Designing a minibinder against 30S ribosomal protein S23

The target is 30S ribosomal protein S23 from the Chryseobacterium group, possibly a single domain of it.

Target sequence: MHNFRDLEVWTKSMKLCKVFYLASNDFPKDEMFGLTSQSRRSLYSIPSNIAEGAGRDTNAQFSHFLNIALGSSFEFETQILIANDLGFFKNDDFNIIYSEIKHIQNMLAKLKQKFNTQTF

Starting binder, 67 residues in three helices: MTLEEDVDELLRAFREAGLDGITREQVRELVERIRENMYSEEDYEEALRRFIRIARQVAEYRRRRRR

This is the structural model for those sequences.
């Protein structure tokens, strides 16, 4: 069992959730794809799965939840690439968020590898 | 399939949706990270299918608005 509050990746993902919530308040209210709700859900899943995995009894279980978090991070990246191309972001928000999600992905990948010796 | 073939497929779906601002480099970097970090080929392929589906939903939405 690990204390997820001591994990830098959990702290950074929580901060990004707040940043994105505020940025996505500027997204069109009537967009038909549900992109705002779907992208928020993808991003929120990252710290949630880090915390869930950290509460498990084995390193393999922890790695499994980190893999789920990593998959959610790729979905979020796709969603914000679309949102940016559609002009939904204001100011420099896309560049900040895009850089941060890639950094979080690298941290998740390294942490997952630390607790799982099987690779593809 | 090769990395570049998968990149081509996803990029084509974005272009068909009118998402011309998404660059080939952005798509390649994303696909590379998925390929290196998902622990099964099945998970990787499902992720690509999902992203293509999202792009196609954007394309469908845009076609309906132009009618």

The site is mostly helical. It mixes hydrophobic target residues, including Phe74, Leu81, Ile82 and Leu86, with polar and charged ones such as Glu75, Glu77, Thr78 and Asp85. All structures and outcomes here are computed, and none has been checked by experiment. Each variant is made from the running best, initially the starting binder, and its substitutions carry forward only if it is favored.

1. What does G21K do to a binder loop where Gly21 hydrogen-bonds through its backbone to target Asp85? Prediction: The calculation favors it, and it becomes the running best. Lys21 keeps the bond and rests against Asp85, while binder Ile22 gains a backbone bond to the same residue. A positive side chain may suit this acidic spot.

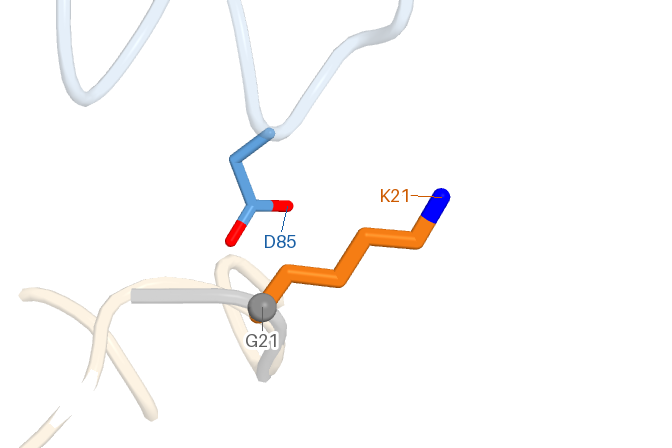
G21K beside target Asp85, with the old side chain gray, the new one orange and the target blue. Each close-up shows one of several predicted models, with close polar atoms joined by dashes; only those that persist from model to model count as bonds in the text.

2. How does R50A fare, given that binder Arg50 lies against target Glu75 and forms a salt bridge with it? Prediction: The variant is disfavored. Ala50 makes no lasting contact, and binder Met38 leaves target Phe74, although binder Glu29 gains a salt bridge to target Lys102. Alanine probably lacks the reach and charge to engage Glu75.

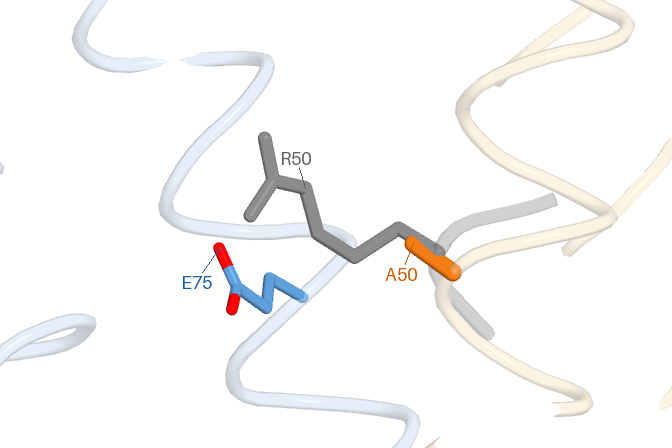
R50A with target Glu75.

3. What follows from L19R, where binder Leu19 nestles against target Ile82, Asp85 and Leu86? Prediction: It is strongly disfavored. The calculation cannot place the binder reliably, so there are no new contacts to interpret. A long, charged side chain plausibly fits poorly against this largely hydrophobic patch, even with an aspartate nearby.

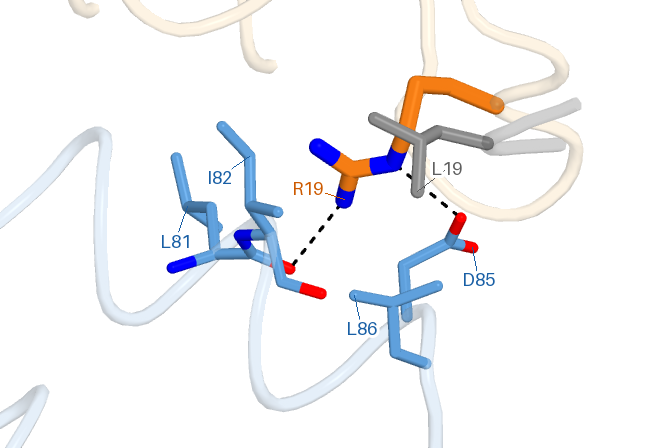
L19R with target Leu81, Ile82, Asp85 and Leu86.

4. Binder Ile54, in the third helix, touches target Ile82; what does I54F change? Prediction: The variant comes out about level with the running best. Phe54 keeps Ile82 and reaches target Phe33, Leu35 and Gln79, but binder Arg50 loses its salt bridge to target Glu75. The gain and the loss may cancel.

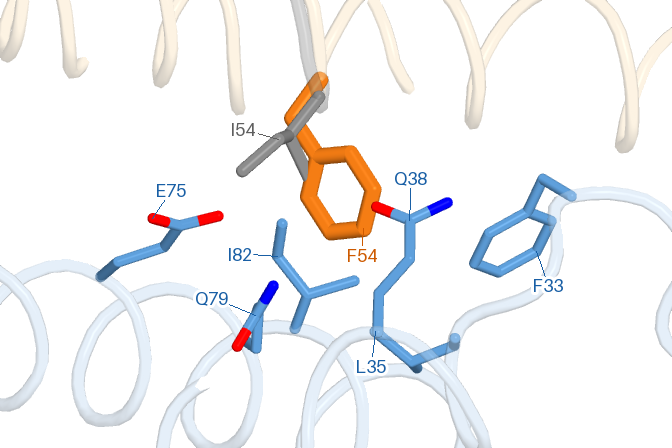
I54F with target Phe33, Leu35, Gln38, Glu75, Gln79 and Ile82.

5. What about I54T, which puts a small polar residue at the same contact with target Ile82? Prediction: The calculation has no clear preference, so Ile54 stays. Thr54 still touches Ile82, and binder Glu29 pairs with target Lys102. With phenylalanine and threonine both tolerated, this position seems undemanding about size.

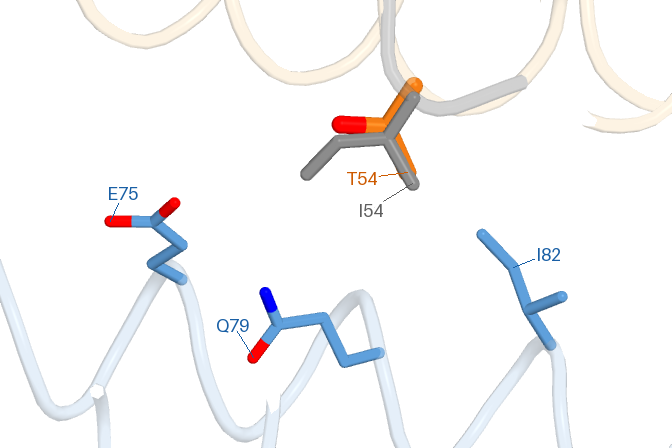
I54T with target Glu75, Gln79 and Ile82.

6. How does Y39G+Y61W fare, when binder loop residue Tyr39 lies against target Asn67, and binder Tyr61 touches target Glu31 and hydrogen-bonds to the backbone of Asp30? Prediction: The pair is favored and joins G21K in the running best. The Gly39 backbone and binder Asp43 now hydrogen-bond to Asn67, while Trp61 only grazes Glu31. Binder Asn37 trades target Leu70 for Ala109, and binder Met38 reaches target Gly71. Glycine may let the loop settle differently, but neither substitution is tested alone.

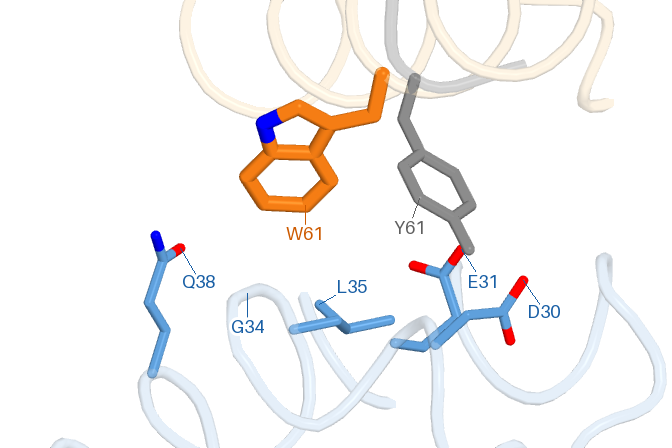
Y61W with target Asp30, Glu31, Gly34, Leu35 and Gln38.

7. What does K21H+I22H do, where binder Lys21 and Ile22 both touch and hydrogen-bond to target Asp85, and Ile22 also meets target Leu81 and Ile82? Prediction: The calculation strongly disfavors it. Neither histidine holds a contact, binder Leu19 loses target Leu86, and binder Asp20 ends up near the like-charged Asp85. The loop appears to shift out of position, though the two substitutions cannot be judged separately.

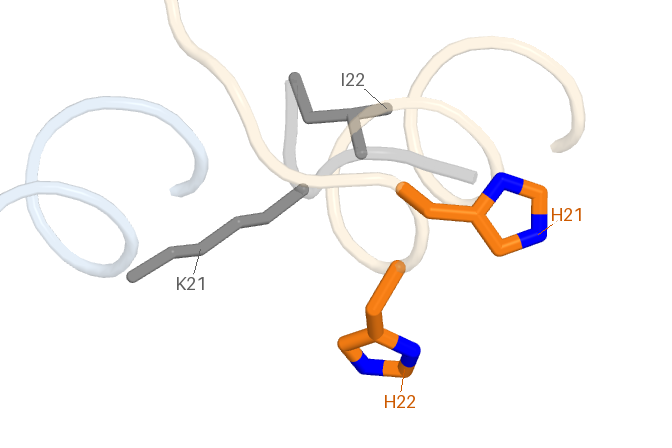
K21H+I22H, with the old binder overlaid on the new pose and no target residue near enough to draw.

8. Binder Asp43 and the backbone of Gly39 hydrogen-bond to target Asn67; what comes of G39A+D43A? Prediction: The outcome is essentially unchanged. Ala39 only brushes Asn67, and Ala43 has no lasting contact. Binder Asn37 moves from target Ala109 to Phe74, and binder Arg50 stops packing against target Glu75. The bonds to Asn67 therefore look dispensable.

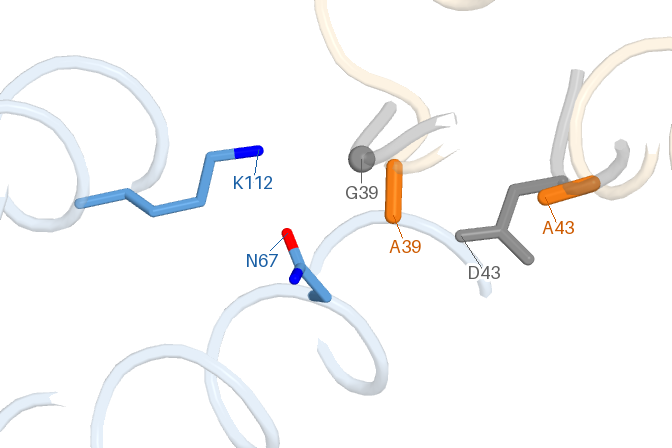
G39A+D43A with target Asn67 and Lys112.

9. What is the effect of Q26M+R62Y, where binder Gln26 in the second helix rests on target Leu81, and Arg62 in the third grazes target Leu86? Prediction: The pair is disfavored by a wide margin. Met26 still meets Leu81, and Tyr62 makes no stable contact. These small changes do not explain so large a drop or show which substitution causes it.

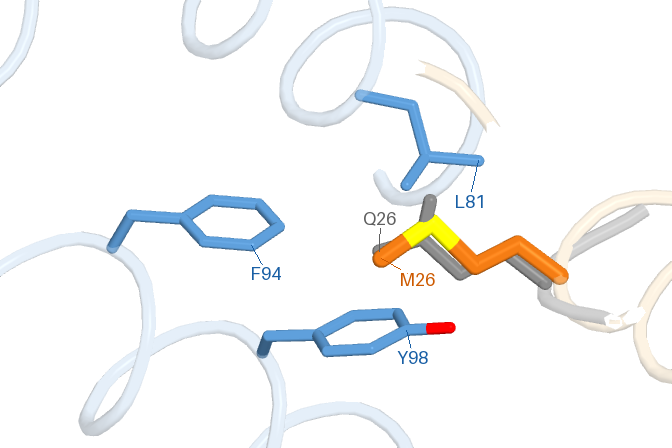
Q26M with target Leu81, Phe94 and Tyr98.

10. How does I22E+E29H fare, given that binder Ile22 sits against target Leu81, Ile82 and Asp85, while binder Glu29 skims target Tyr98 and Lys102? Prediction: The calculation disfavors it. Neither new residue keeps a contact. Binder Thr23 picks up Leu81 and Asp85, but binder Lys21 loses Asp85, Leu19 loses target Leu86, and Asp20 approaches Asp85. An added negative charge beside the target's aspartate probably displaces the loop, although E29H may contribute.

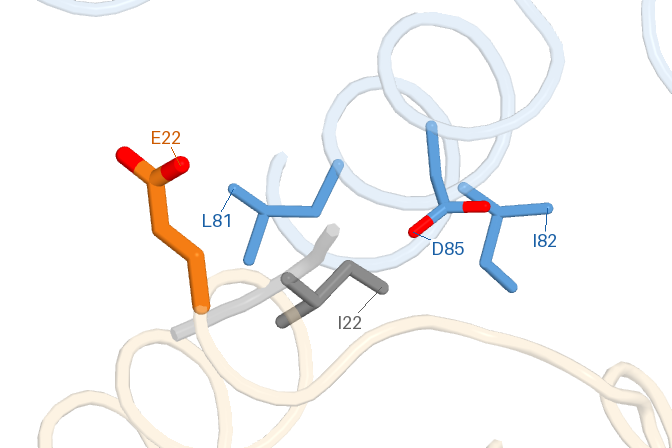
I22E with target Leu81, Ile82 and Asp85.

11. What happens with I22L alone, which swaps the isoleucine on target Leu81, Ile82 and Asp85 for its isomer? Prediction: It is strongly disfavored. Leu22 keeps Leu81 and the backbone bond to Asp85, but no longer packs against Ile82 or Asp85. Despite some gains elsewhere, binder Gln26, Leu30 and Arg50 lose their packing against target Leu81, Phe74 and Glu75, respectively. Isoleucine's branching near the backbone may help seat the whole binder, so hydrophobicity alone seems insufficient.

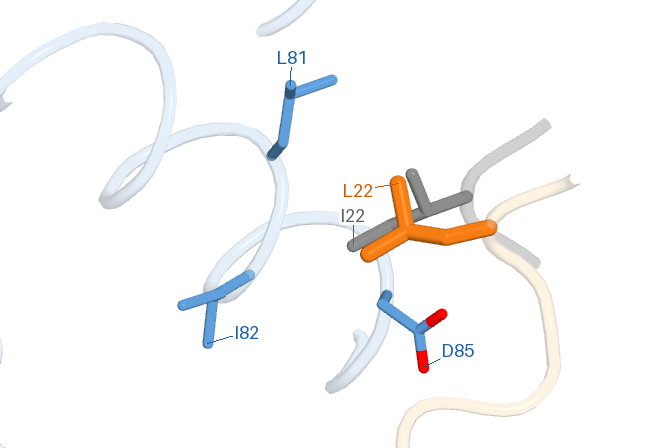
I22L with target Leu81, Ile82 and Asp85.

12. Binder Phe51, in the third helix, lies across target Phe74, Glu75 and Thr78; what does F51N do? Prediction: The calculation favors it, and it enters the running best. Asn51 hydrogen-bonds to Thr78, and binder Ile54 gains target Thr78 and Gln79. Binder Ile22 gives up target Ile82, and Gly39 its bond to target Asn67. A smaller polar side chain may match the threonine hydroxyl better and let the helix settle closer.

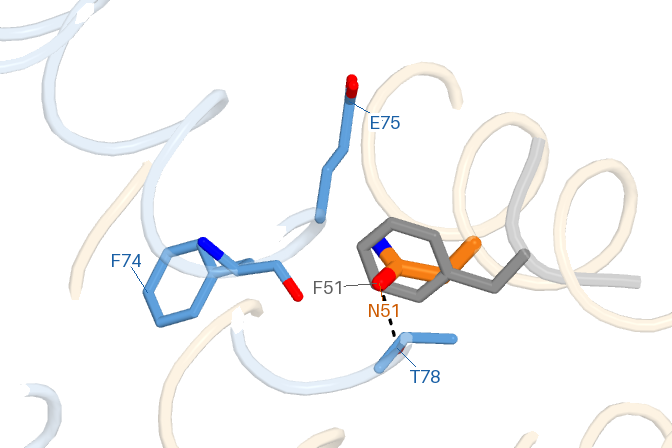
F51N with target Phe74, Glu75 and Thr78.

13. What does R65K change near the binder's C-terminus, where Arg65 rests against target Glu31? Prediction: It is neither favored nor disfavored. Lys65 retains the positive charge but scarcely reaches Glu31, which suggests that close packing at this edge matters little.

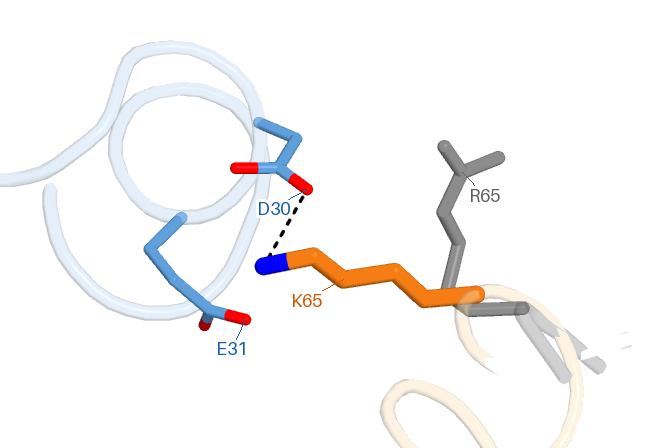
R65K with target Asp30 and Glu31.

14. How does K21G+R50K fare, when binder Lys21 touches and hydrogen-bonds to target Asp85, and binder Arg50 forms a salt bridge with target Glu75? Prediction: The result is about even. Gly21 keeps only its backbone bond, and binder Asp20 loses its own bond to Asp85. Lys50 touches Glu75 without the bridge, so lysine may supply the reach that alanine lacks. Given variant 1, either Lys21 matters less in this background or R50K offsets its removal.

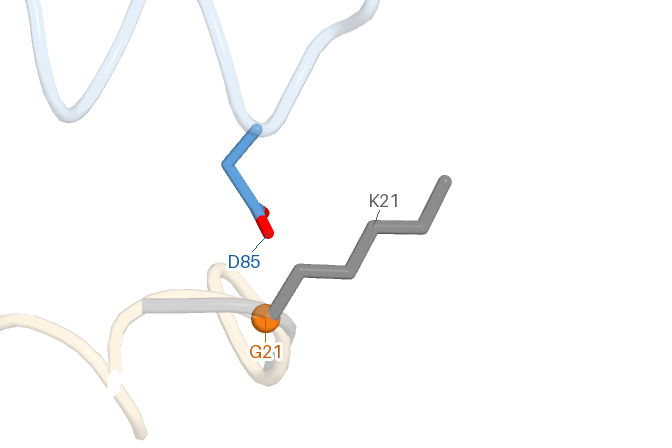
K21G with target Asp85.

15. What follows from D20H+K21R, where the backbones of binder Asp20 and Lys21 bond to target Asp85, with Lys21 also lying against it? Prediction: The calculation finds little difference. His20 and Arg21 preserve these contacts, and binder Arg65 gains a salt bridge to target Glu31. Because the hydrogen bonds come from the backbone, the side chains probably have some freedom.

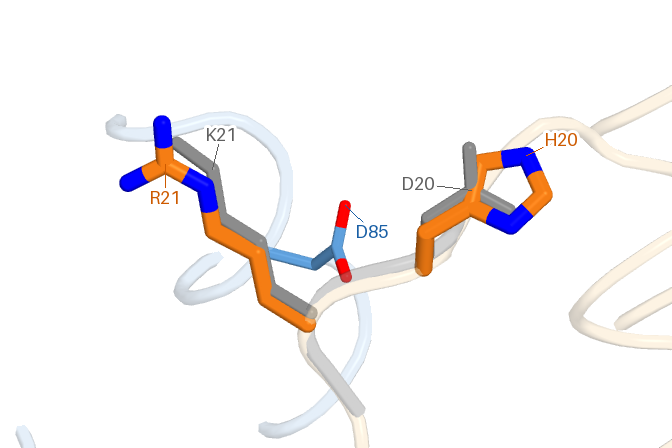
D20H+K21R with target Asp85.

16. What does I34L+N37V do in the second helix, where binder Ile34 meets target Phe74, and Asn37 touches target Ala109 and bonds through its backbone to target Lys112? Prediction: The variant roughly ties with the running best. The new residues keep those contacts, and Val37 adds target Leu70 and Phe74, while binder Met38 loses Phe74. Packing around the ring seems to be redistributed with no net gain.

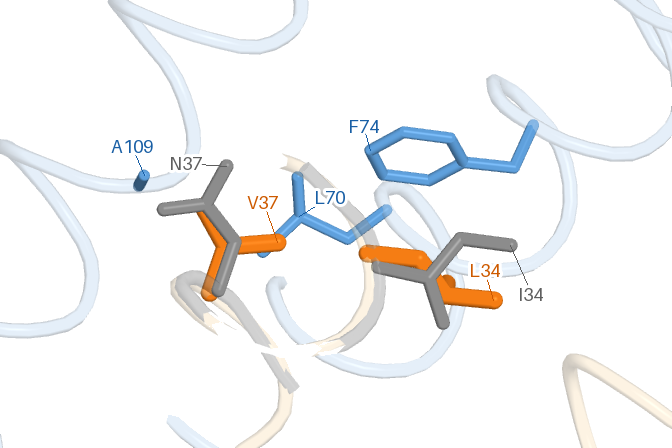
I34L+N37V with target Leu70, Phe74 and Ala109.

17. Binder Gln57, in the third helix, lightly brushes target Gln38; what comes of Q57F? Prediction: The calculation is indifferent, and Gln57 stays. Phe57 settles against target Phe33. As with I54F, an aromatic contact on this target loop appears to add little.

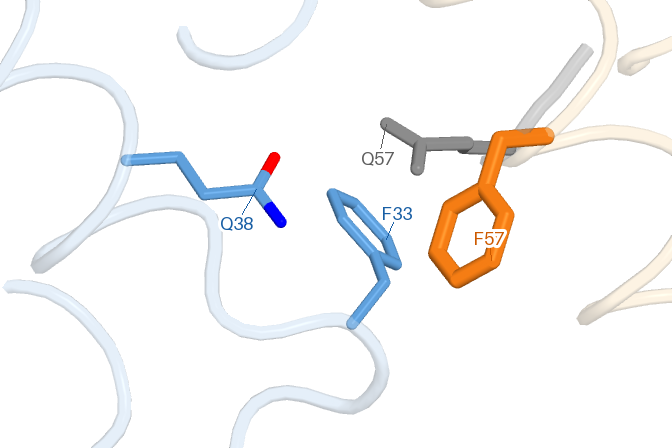
Q57F with target Phe33 and Gln38.

The overall best design is variant 12, which carries G21K+Y39G+F51N+Y61W. The calculation strongly favors it over the starting binder and models its interface with confidence.

Final sequence: MTLEEDVDELLRAFREAGLDKITREQVRELVERIRENMGSEEDYEEALRRNIRIARQVAEWRRRRRR

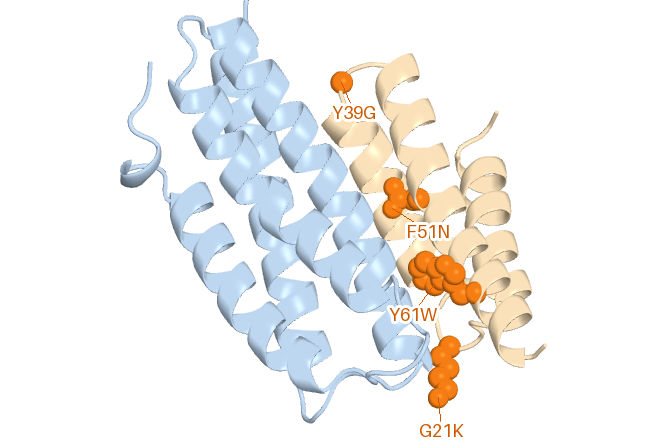
The final complex, with the target pale blue, the binder pale orange and side chains that differ from the start as orange spheres.

What does this target want from a binder? The predictions favor a loop whose backbone, at binder positions 20 to 22, hydrogen-bonds to target Asp85, flanked by well-fitted aliphatic side chains: Leu19 against target Ile82 and Leu86, and Ile22 against target Leu81. Lysine or arginine suits position 21, though a positive charge there does not appear essential.

Along the helices, they favor a long, positive side chain at binder position 50 beside target Glu75, and asparagine over phenylalanine at 51, facing target Thr78. In the final model, binder Leu30, Ile34 and Met38 cover target Phe74, Phe14 rests on target Thr78 and Ile82, and Arg33 pairs with target Glu77, although no variant tests these residues singly. Gly39 and Trp61 are favored as a pair, while positions 54, 57 and 65 tolerate the substitutions tried.

The predictions argue against arginine at binder position 19, alanine at 50, the Q26M+R62Y combination, and replacing Ile22, even with leucine. Added contacts alone do not reliably earn a better prediction; preserving the fit of the loop around target Asp85 appears to matter more.